# Mutating a minibinder against a bacterial response regulatory domain-containing protein

The target was a response regulatory domain-containing protein from bacteria.

Target sequence: MSRILVVEDNEGNLELIRVVLEMAGYEVIGASSADVGLLAARKAHPDLILMDMHLPGMDGYEATRIIKGDKELKHIPVIAVTAVTDRTDEERVRACGCEGFIAKPVDTRSLAAQIAEFLKLGGVEPS

Starting binder: MSELELYIILIMRLYARYKSAGNGKQDEIKEELFELLERFQRPLFREERGEERERREERRRRRQ

A model of the two together, with the target as the first chain:
């Protein structure tokens, strides 16, 4: 069972993502801030991180840079979740080390399939 | 109780039924859940955009 860390400060959005992913058979760990998310990543060893990029306090870009600079965490794919998808945002997402992004509002019916594709980047294969 | 809080309660109650149902019933409940989630998502996204705007305006005021 693949373990997904979801870093999201909005309770409603976190619960939406959790229900969708749990119905698809994923284990979901929620974190309401980047600081809590970094701690959870170190404790739980998730297979993938969904990172809301626009968090209060430490934002998702800073959190991602910390993850990618940490030899124990840098292997974990980080997927940006963001409402803004212009060319500047895509460049910033790539520059901080994200392996991909998902635009808000998330497509609830396709989210689990998107996660399955991103998990292949982390070397997690079904067989 | 706000509309968003009500949606969360409805989703969690329906999700509890999903988890306890047999396979045939799970498929029916799963579709009901997706329909409810899709309805919830639009007002949730609008609320997030409003909160982001307010945070940007507050930061701008503090810089005056």
């Amino acid at each position: 069972m693949s373990r997904i860390l979801v870093v999201e400060d909005n309770e409603g959005n976190l619960e939406l993502i959790r229900v969708v992913l749990e119905m698809a058979g994923y284990e979901v760990i929620g974190a309401s801030s980047a600081d809590v998310g970094l701690l959870a990543a170190r404790k739980a060893h998730p297979d993938l991180i969904l990172m809301d990029m626009h968090l209060p306090g430490m934002d998702g870009y800073e959190a991602t840079r910390i993850i990618k600079g940490d030899k124990e965490l840098k292997h974990i794919p980080v997927i940006a979740v963001t409402a803004v998808t212009d060319r500047t945002d895509e460049e910033r997402v790539r520059a901080c080390g994200c392996e991909g992004f998902i635009a808000k509002p998330v497509d609830t019916r396709s989210l689990a399939a998107q996660i399955a594709e991103f998990l292949k980047l982390g070397g997690v294969e079904p067989s | 109780m706000s509309e968003l809080e009500l949606y969360i309660i409805l989703i969690m109650r329906l999700y509890a039924r999903y988890k306890s149902a047999g396979n045939g019933k799970q498929d029916e409940i799963k579709e009901e859940l997706f329909e409810l989630l899709e309805r919830f998502q639009r007002p949730l996204f609008r609320e997030e955009r409003g909160e982001e705007r307010e945070r940007r305006e507050e930061r701008r005021r503090r810089r005056q």

All structures and binding effects described here were computed rather than measured.

## 1. Glu31 and Leu33

With phenylalanines in place of binder Glu31 and Leu33, the first variant ranked far below the starting design, which served as the reference until a variant outranked it. Glu31 had formed a salt bridge with target Arg109, and Leu33 had rested against target Met23. The variant could not be placed reliably, so contacts offered no explanation.

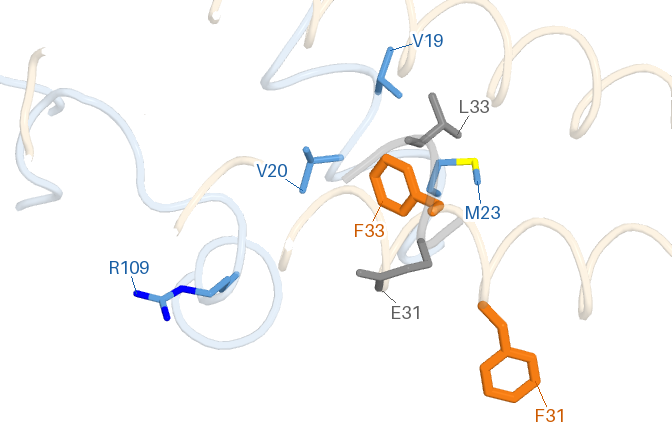
Phenylalanines in place of Glu31 and Leu33 near target Met23 and Arg109, with old side chains gray, new ones orange and target residues blue. In every panel, a dashed line is a polar contact in that particular model; the text goes by what most predictions agree on, which may be fewer bonds.

## 2. Ile11 and Leu37

Leucine in place of Ile11 and alanine in place of Leu37 were predicted to diminish binding. Where Ile11 had grazed target Val19, leucine lay against target Glu15, Leu16 and Val19. Ala37 still reached target Leu16, but binder Phe34 lost target Val20 and Met23, suggesting that the smaller side chain loosened nearby hydrophobic packing.

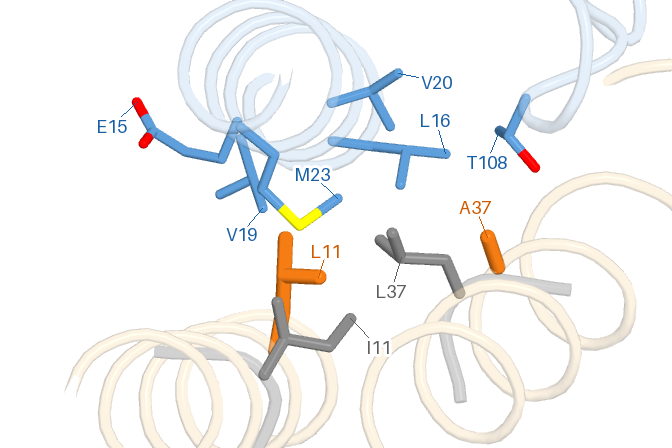
Leucine in place of Ile11 and alanine in place of Leu37, near target Glu15, Leu16 and Val19.

## 3. Tyr15 and Leu37

Phenylalanine in place of Tyr15, with alanine in place of Leu37, was far inferior by the score. The ring stayed on target Val19 and Met23 but lacked the hydroxyl for hydrogen bonding to target Glu22. The binder shifted, and its Leu44 left target Gly12 and Asn13. Either mutation could have been responsible.

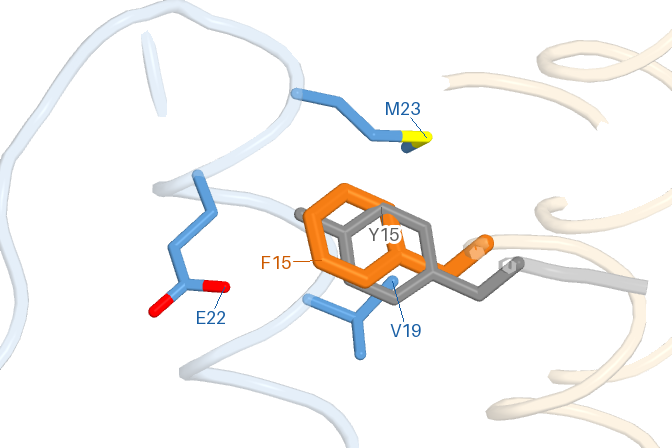
Phenylalanine in place of Tyr15, beside target Val19, Glu22 and Met23.

## 4. Leu37

Tyrosine in place of Leu37 ranked far lower. Leucine had sat against target Leu16, whereas the variant yielded no dependable binding geometry. A bulky ring with a polar tip probably fitted this hydrophobic patch poorly.

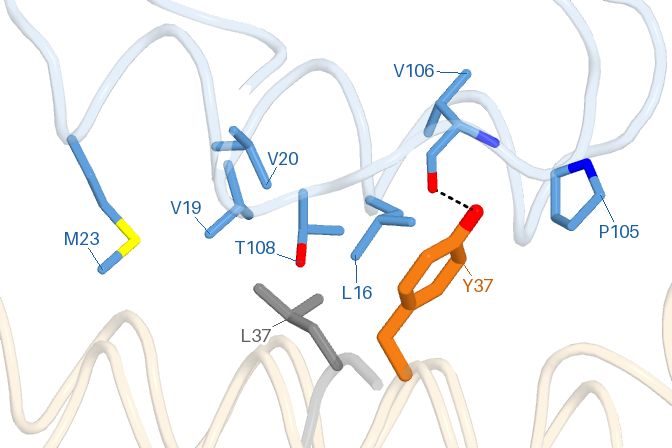
Tyrosine in place of Leu37, with target Leu16, Val19, Val20 and Thr108.

## 5. Met12 and Lys25

Asparagine in place of Met12 and arginine in place of Lys25 left predicted binding about the same. Met12 had only brushed target Glu15 and Val19, and asparagine brushed Glu15 alone. Neither residue at binder position 25 made lasting contact, so both sites seemed peripheral. Neither mutation was kept.

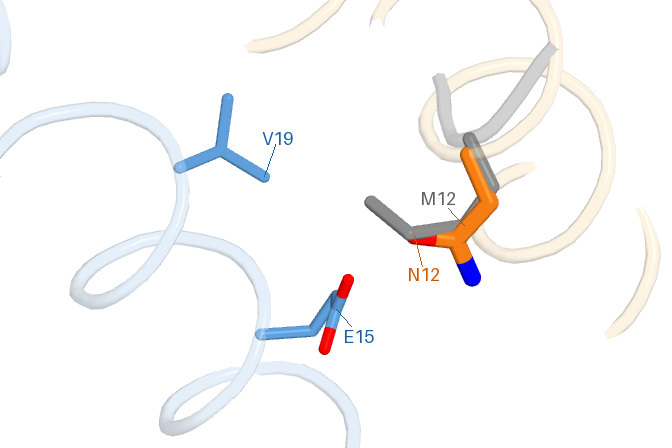
Asparagine in place of Met12, near target Glu15 and Val19.

## 6. Phe34

Tryptophan in place of Phe34 was predicted to diminish binding sharply. Phenylalanine had spanned the target's helical Val20 and Met23 and its loop residues Thr108 and Arg109. The larger indole may not have fitted between them, though no trustworthy complex emerged to show this.

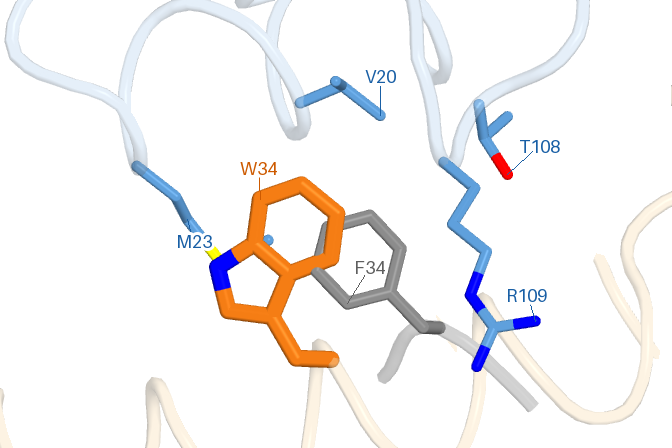
Tryptophan in place of Phe34, among target Val20, Met23, Thr108 and Arg109.

## 7. Ile11 and Glu48

The variant with valine in place of Ile11 and phenylalanine in place of Glu48 ranked far lower. Valine lost the faint touch on target Val19. Phenylalanine gave up a salt bridge to target Lys104 and merely skimmed target Asn10 and Asn13, polar partners with little to offer a hydrophobic ring. Binder Phe40 and Leu44 also came off target Gly12.

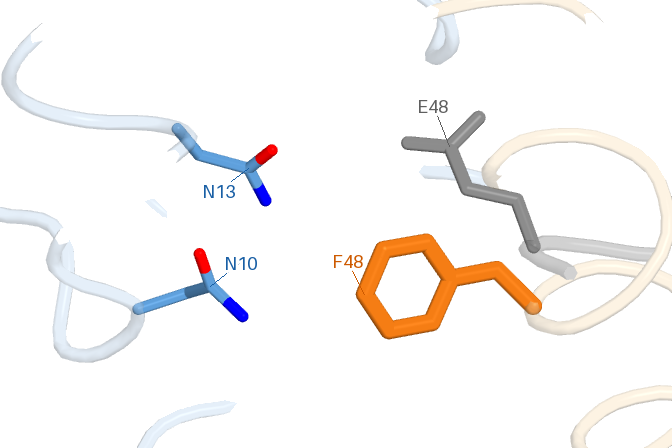
Phenylalanine in place of Glu48 near target Asn10 and Asn13, with the old binder superimposed on the new pose.

## 8. Glu48

Aspartate in place of Glu48 ranked level with the reference and was not adopted. The shorter acid kept the salt bridge to target Lys104 and remained near the like charges of target Glu8 and Asp52, presumably preserving the electrostatic balance.

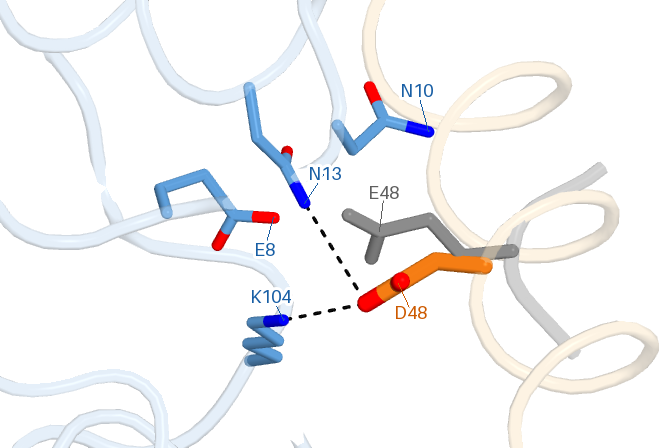
Aspartate in place of Glu48, near target Glu8 and Lys104.

## 9. Leu37 and Glu48

Alanine in place of Leu37 and lysine in place of Glu48 proved inferior by the score. Reversing the charge removed the salt bridge to target Lys104. Ala37 kept touching target Leu16, but the binder moved, its Phe34 leaving target Met23 and its Phe40 leaving target Gly12 and Leu16. The two mutations' effects could not be separated.

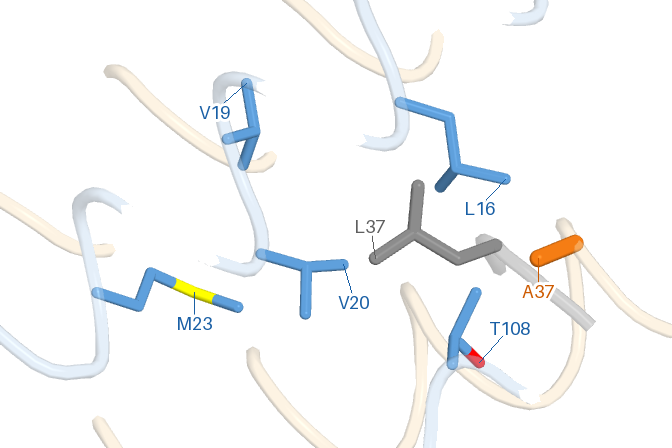
Alanine in place of Leu37, facing target Leu16, Val19 and Val20.

## 10. Pro43

Tryptophan in place of Pro43 was predicted to boost binding, and this variant became the reference. Neither residue steadily touched the target. Proline lacks the amide hydrogen needed for helical hydrogen bonding, so its removal may have steadied the binder's second helix. Binder Ile11 and Leu37 settled onto target Val19, although other contacts lapsed, including the hydrogen bond from Tyr15 to target Glu22.

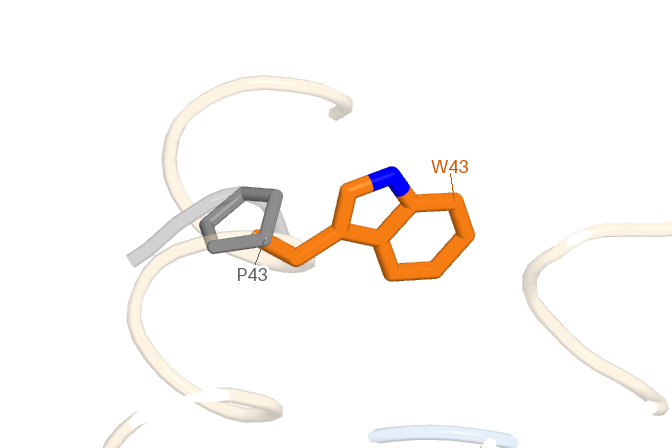
Tryptophan in place of Pro43, with no target residue near enough to draw.

## 11. Tyr18 and Gln41

Leucines in place of Tyr18 and Gln41 ranked far lower. Leu18 still met target Met23, and Leu41 still met target Leu16 and Pro105, but glutamine's hydrogen bond to the backbone of target Val106 was gone. Losing the polar amide, the aromatic ring or both may have caused the drop.

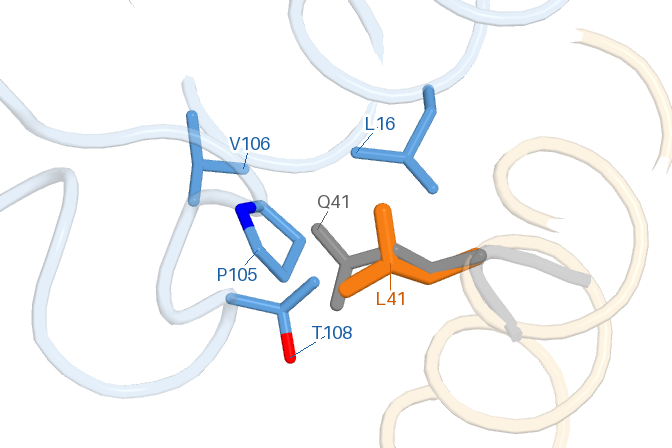
Leucine in place of Gln41, beside target Leu16, Pro105 and Val106.

## 12. Phe34

Methionine in place of Phe34 made little difference to the score and was not retained. It held target Thr108 and Arg109 while releasing target Met23, so a flexible hydrophobic chain apparently sufficed. Binder Gln41 lost its hydrogen bond to target Val106 as Tyr15 regained one to target Glu22, suggesting that the former was not indispensable.

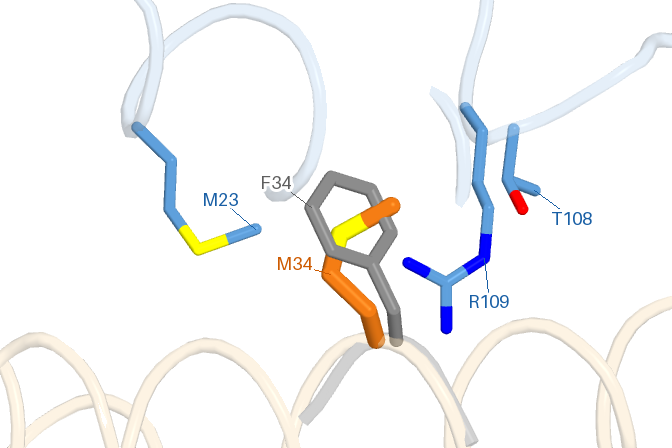
Methionine in place of Phe34, near target Met23, Thr108 and Arg109.

## 13. Gln41 and Leu44

With tyrosine in place of Gln41 and serine in place of Leu44, predicted binding diminished greatly. Tyrosine traded target Pro105 and Val106 for backbone hydrogen bonds at target Asn13 and Ile17. Serine bonded to Asn13 too, but lost leucine's packing there and on target Gly12. The new hydrogen bonds, which must compete with water, may not have repaid those losses.

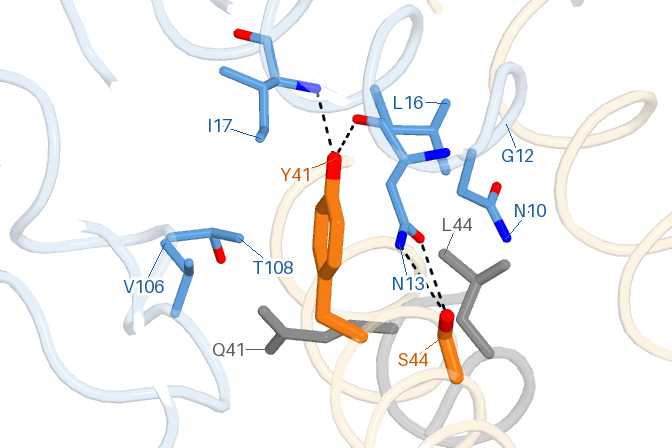
Tyrosine in place of Gln41 and serine in place of Leu44, near target Gly12, Asn13, Leu16 and Ile17.

## 14. Leu37 and Glu48

Isoleucine in place of Leu37, with arginine in place of Glu48, was much inferior by the score. Isoleucine exchanged target Val19 for Leu16, Val20 and Thr108. Glu48 had hydrogen-bonded to target Asn13 in this reference, whereas arginine brought positive charge near target Lys104. Repulsion and altered branching were both plausible causes.

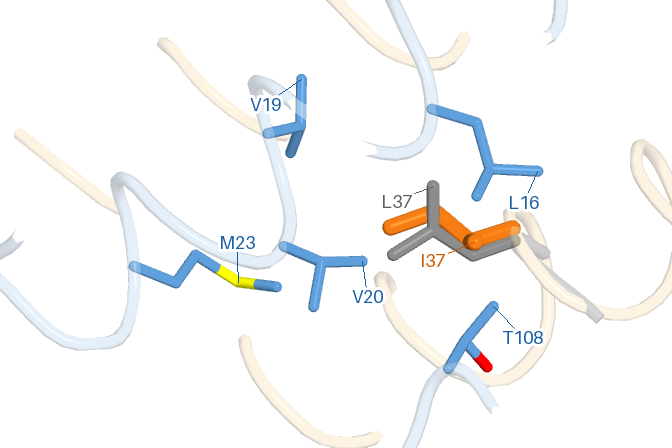
Isoleucine in place of Leu37, among target Leu16, Val19, Val20 and Thr108.

## 15. Glu38 and Phe40

Aspartate in place of Glu38 and valine in place of Phe40 roughly matched the reference, which stood. Aspartate preserved the salt bridge to target Arg109 and added a hydrogen bond to target Thr108. This perhaps offset the smaller valine, which lost target Gly12 and scarcely reached target Leu16.

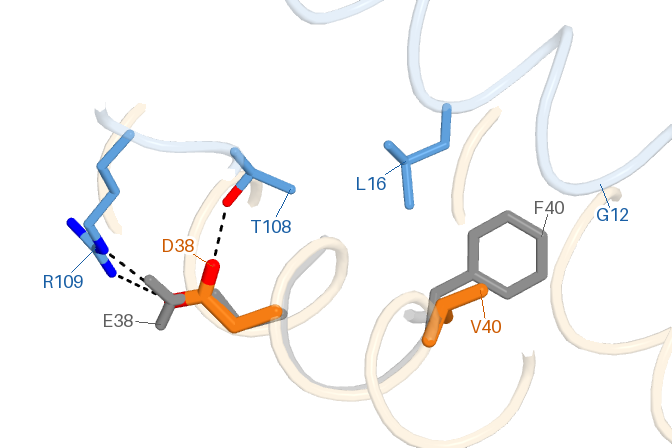
Aspartate in place of Glu38 and valine in place of Phe40, with target Gly12, Leu16, Thr108 and Arg109.

## 16. Ile11 and Asn23

Leucine in place of Ile11 and glycine in place of Asn23 ranked higher, and both were carried forward. Leu11 kept the contact with target Val19, while binder Leu37 gained target Val20 and Thr108. Position 23, in the binder's loop, had no stable target partner before or after. Leucine favors helices and glycine eases turns, so either might have helped the fold.

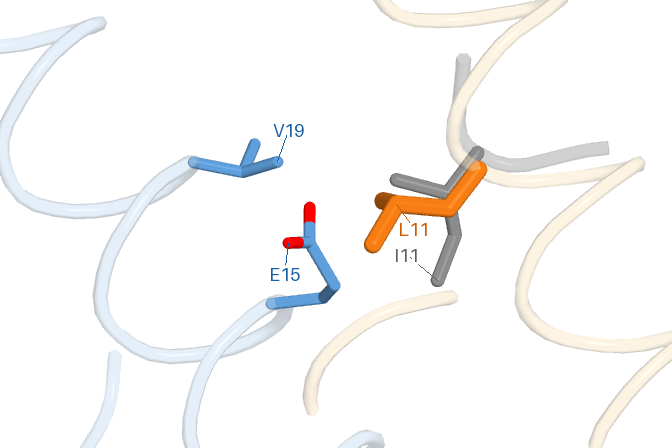
Leucine in place of Ile11, beside target Glu15 and Val19.

## 17. Leu4 and Leu33

Alanine in place of Leu4 and phenylalanine in place of Leu33 were predicted to diminish binding greatly. Alanine lost only glancing contacts with target Glu11 and Gly12. Phe33 kept target Met23 and reached target Val19, which binder Tyr15 vacated. Both variants carrying Phe33 fared badly, hinting at crowding, but neither isolated it.

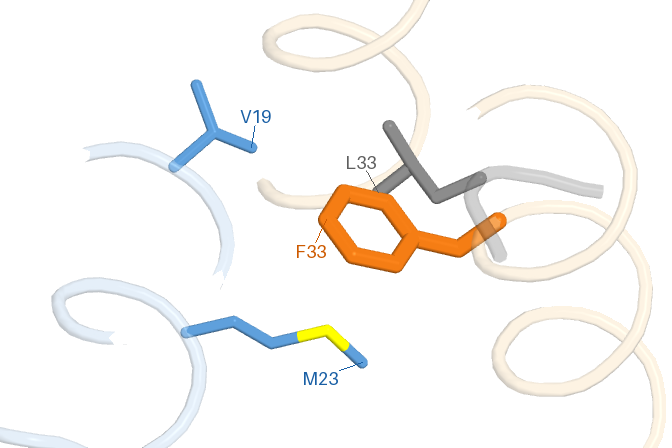
Phenylalanine in place of Leu33, beside target Val19 and Met23.

## 18. Glu38

Alanine in place of Glu38 left the ranking essentially unchanged and was not kept. A salt bridge to target Arg109 disappeared, perhaps at little cost because binder Glu31 could pair with the same arginine.

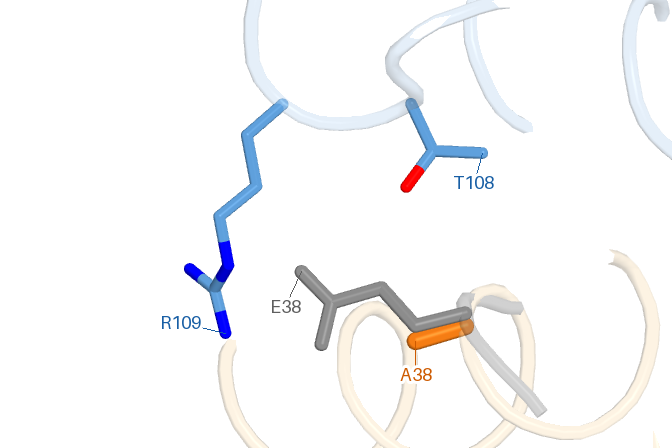
Alanine in place of Glu38, near target Thr108 and Arg109.

## 19. Tyr15 and Phe45

Leucine in place of Tyr15, with isoleucine in place of Phe45, was superior by the score and became the reference. Leucine covered target Val19, Glu22 and Met23 as tyrosine had, and isoleucine kept target Pro105 while losing target Lys104. Binder Lys19 gained a salt bridge to target Glu22, possibly given room by the smaller Leu15, although neither mutation was tested alone.

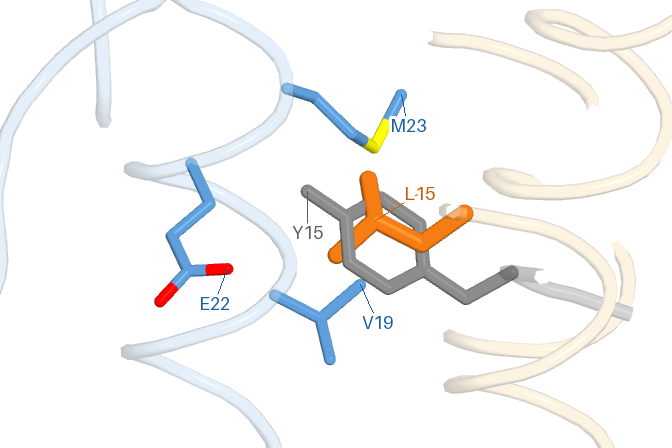
Leucine in place of Tyr15, against target Val19, Glu22 and Met23.

## The final design and what the target favors

The best design ranked far above the start and had a confidently predicted interface. It carried leucines in place of Ile11 and Tyr15, glycine in place of Asn23, tryptophan in place of Pro43 and isoleucine in place of Phe45.

Final binder: MSELELYIILLMRLLARYKSAGGGKQDEIKEELFELLERFQRWLIREERGEERERREERRRRRQ

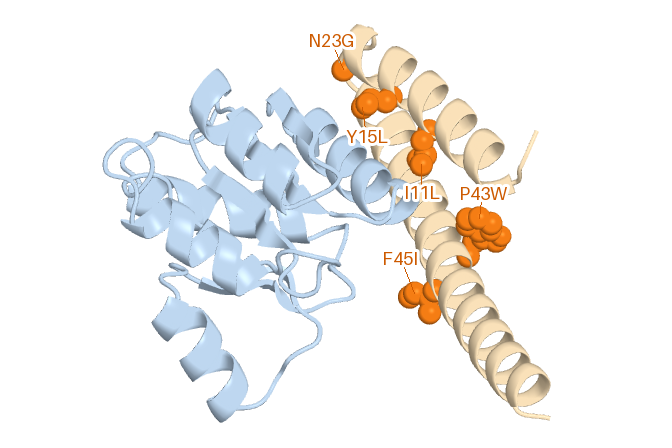
The final complex, with the target pale blue, the binder pale orange and the mutated side chains as orange spheres.

The predictions favored hydrophobic cover over target Leu16, Val19, Val20 and Met23, supplied by binder leucines 11, 15, 33 and 37, Tyr18, and phenylalanine or methionine at 34. Farther along, binder Phe40 and Leu44 covered target Gly12, Ile45 met target Pro105, and Gln41 offered an amide to the backbone of target Val106. At the edges, binder Lys19 paired with target Glu22 and binder Glu31 with target Arg109, while Glu38 was dispensable. An acid appeared preferable at binder position 48, and tryptophan outranked proline at 43 without steady target contact.

The predictions argued most directly against tryptophan at binder position 34 and tyrosine at 37. On the weaker evidence of paired mutations, they also disfavored phenylalanine at 33, alanine or isoleucine at 37, replacing Gln41, and aromatic or positive side chains at 48.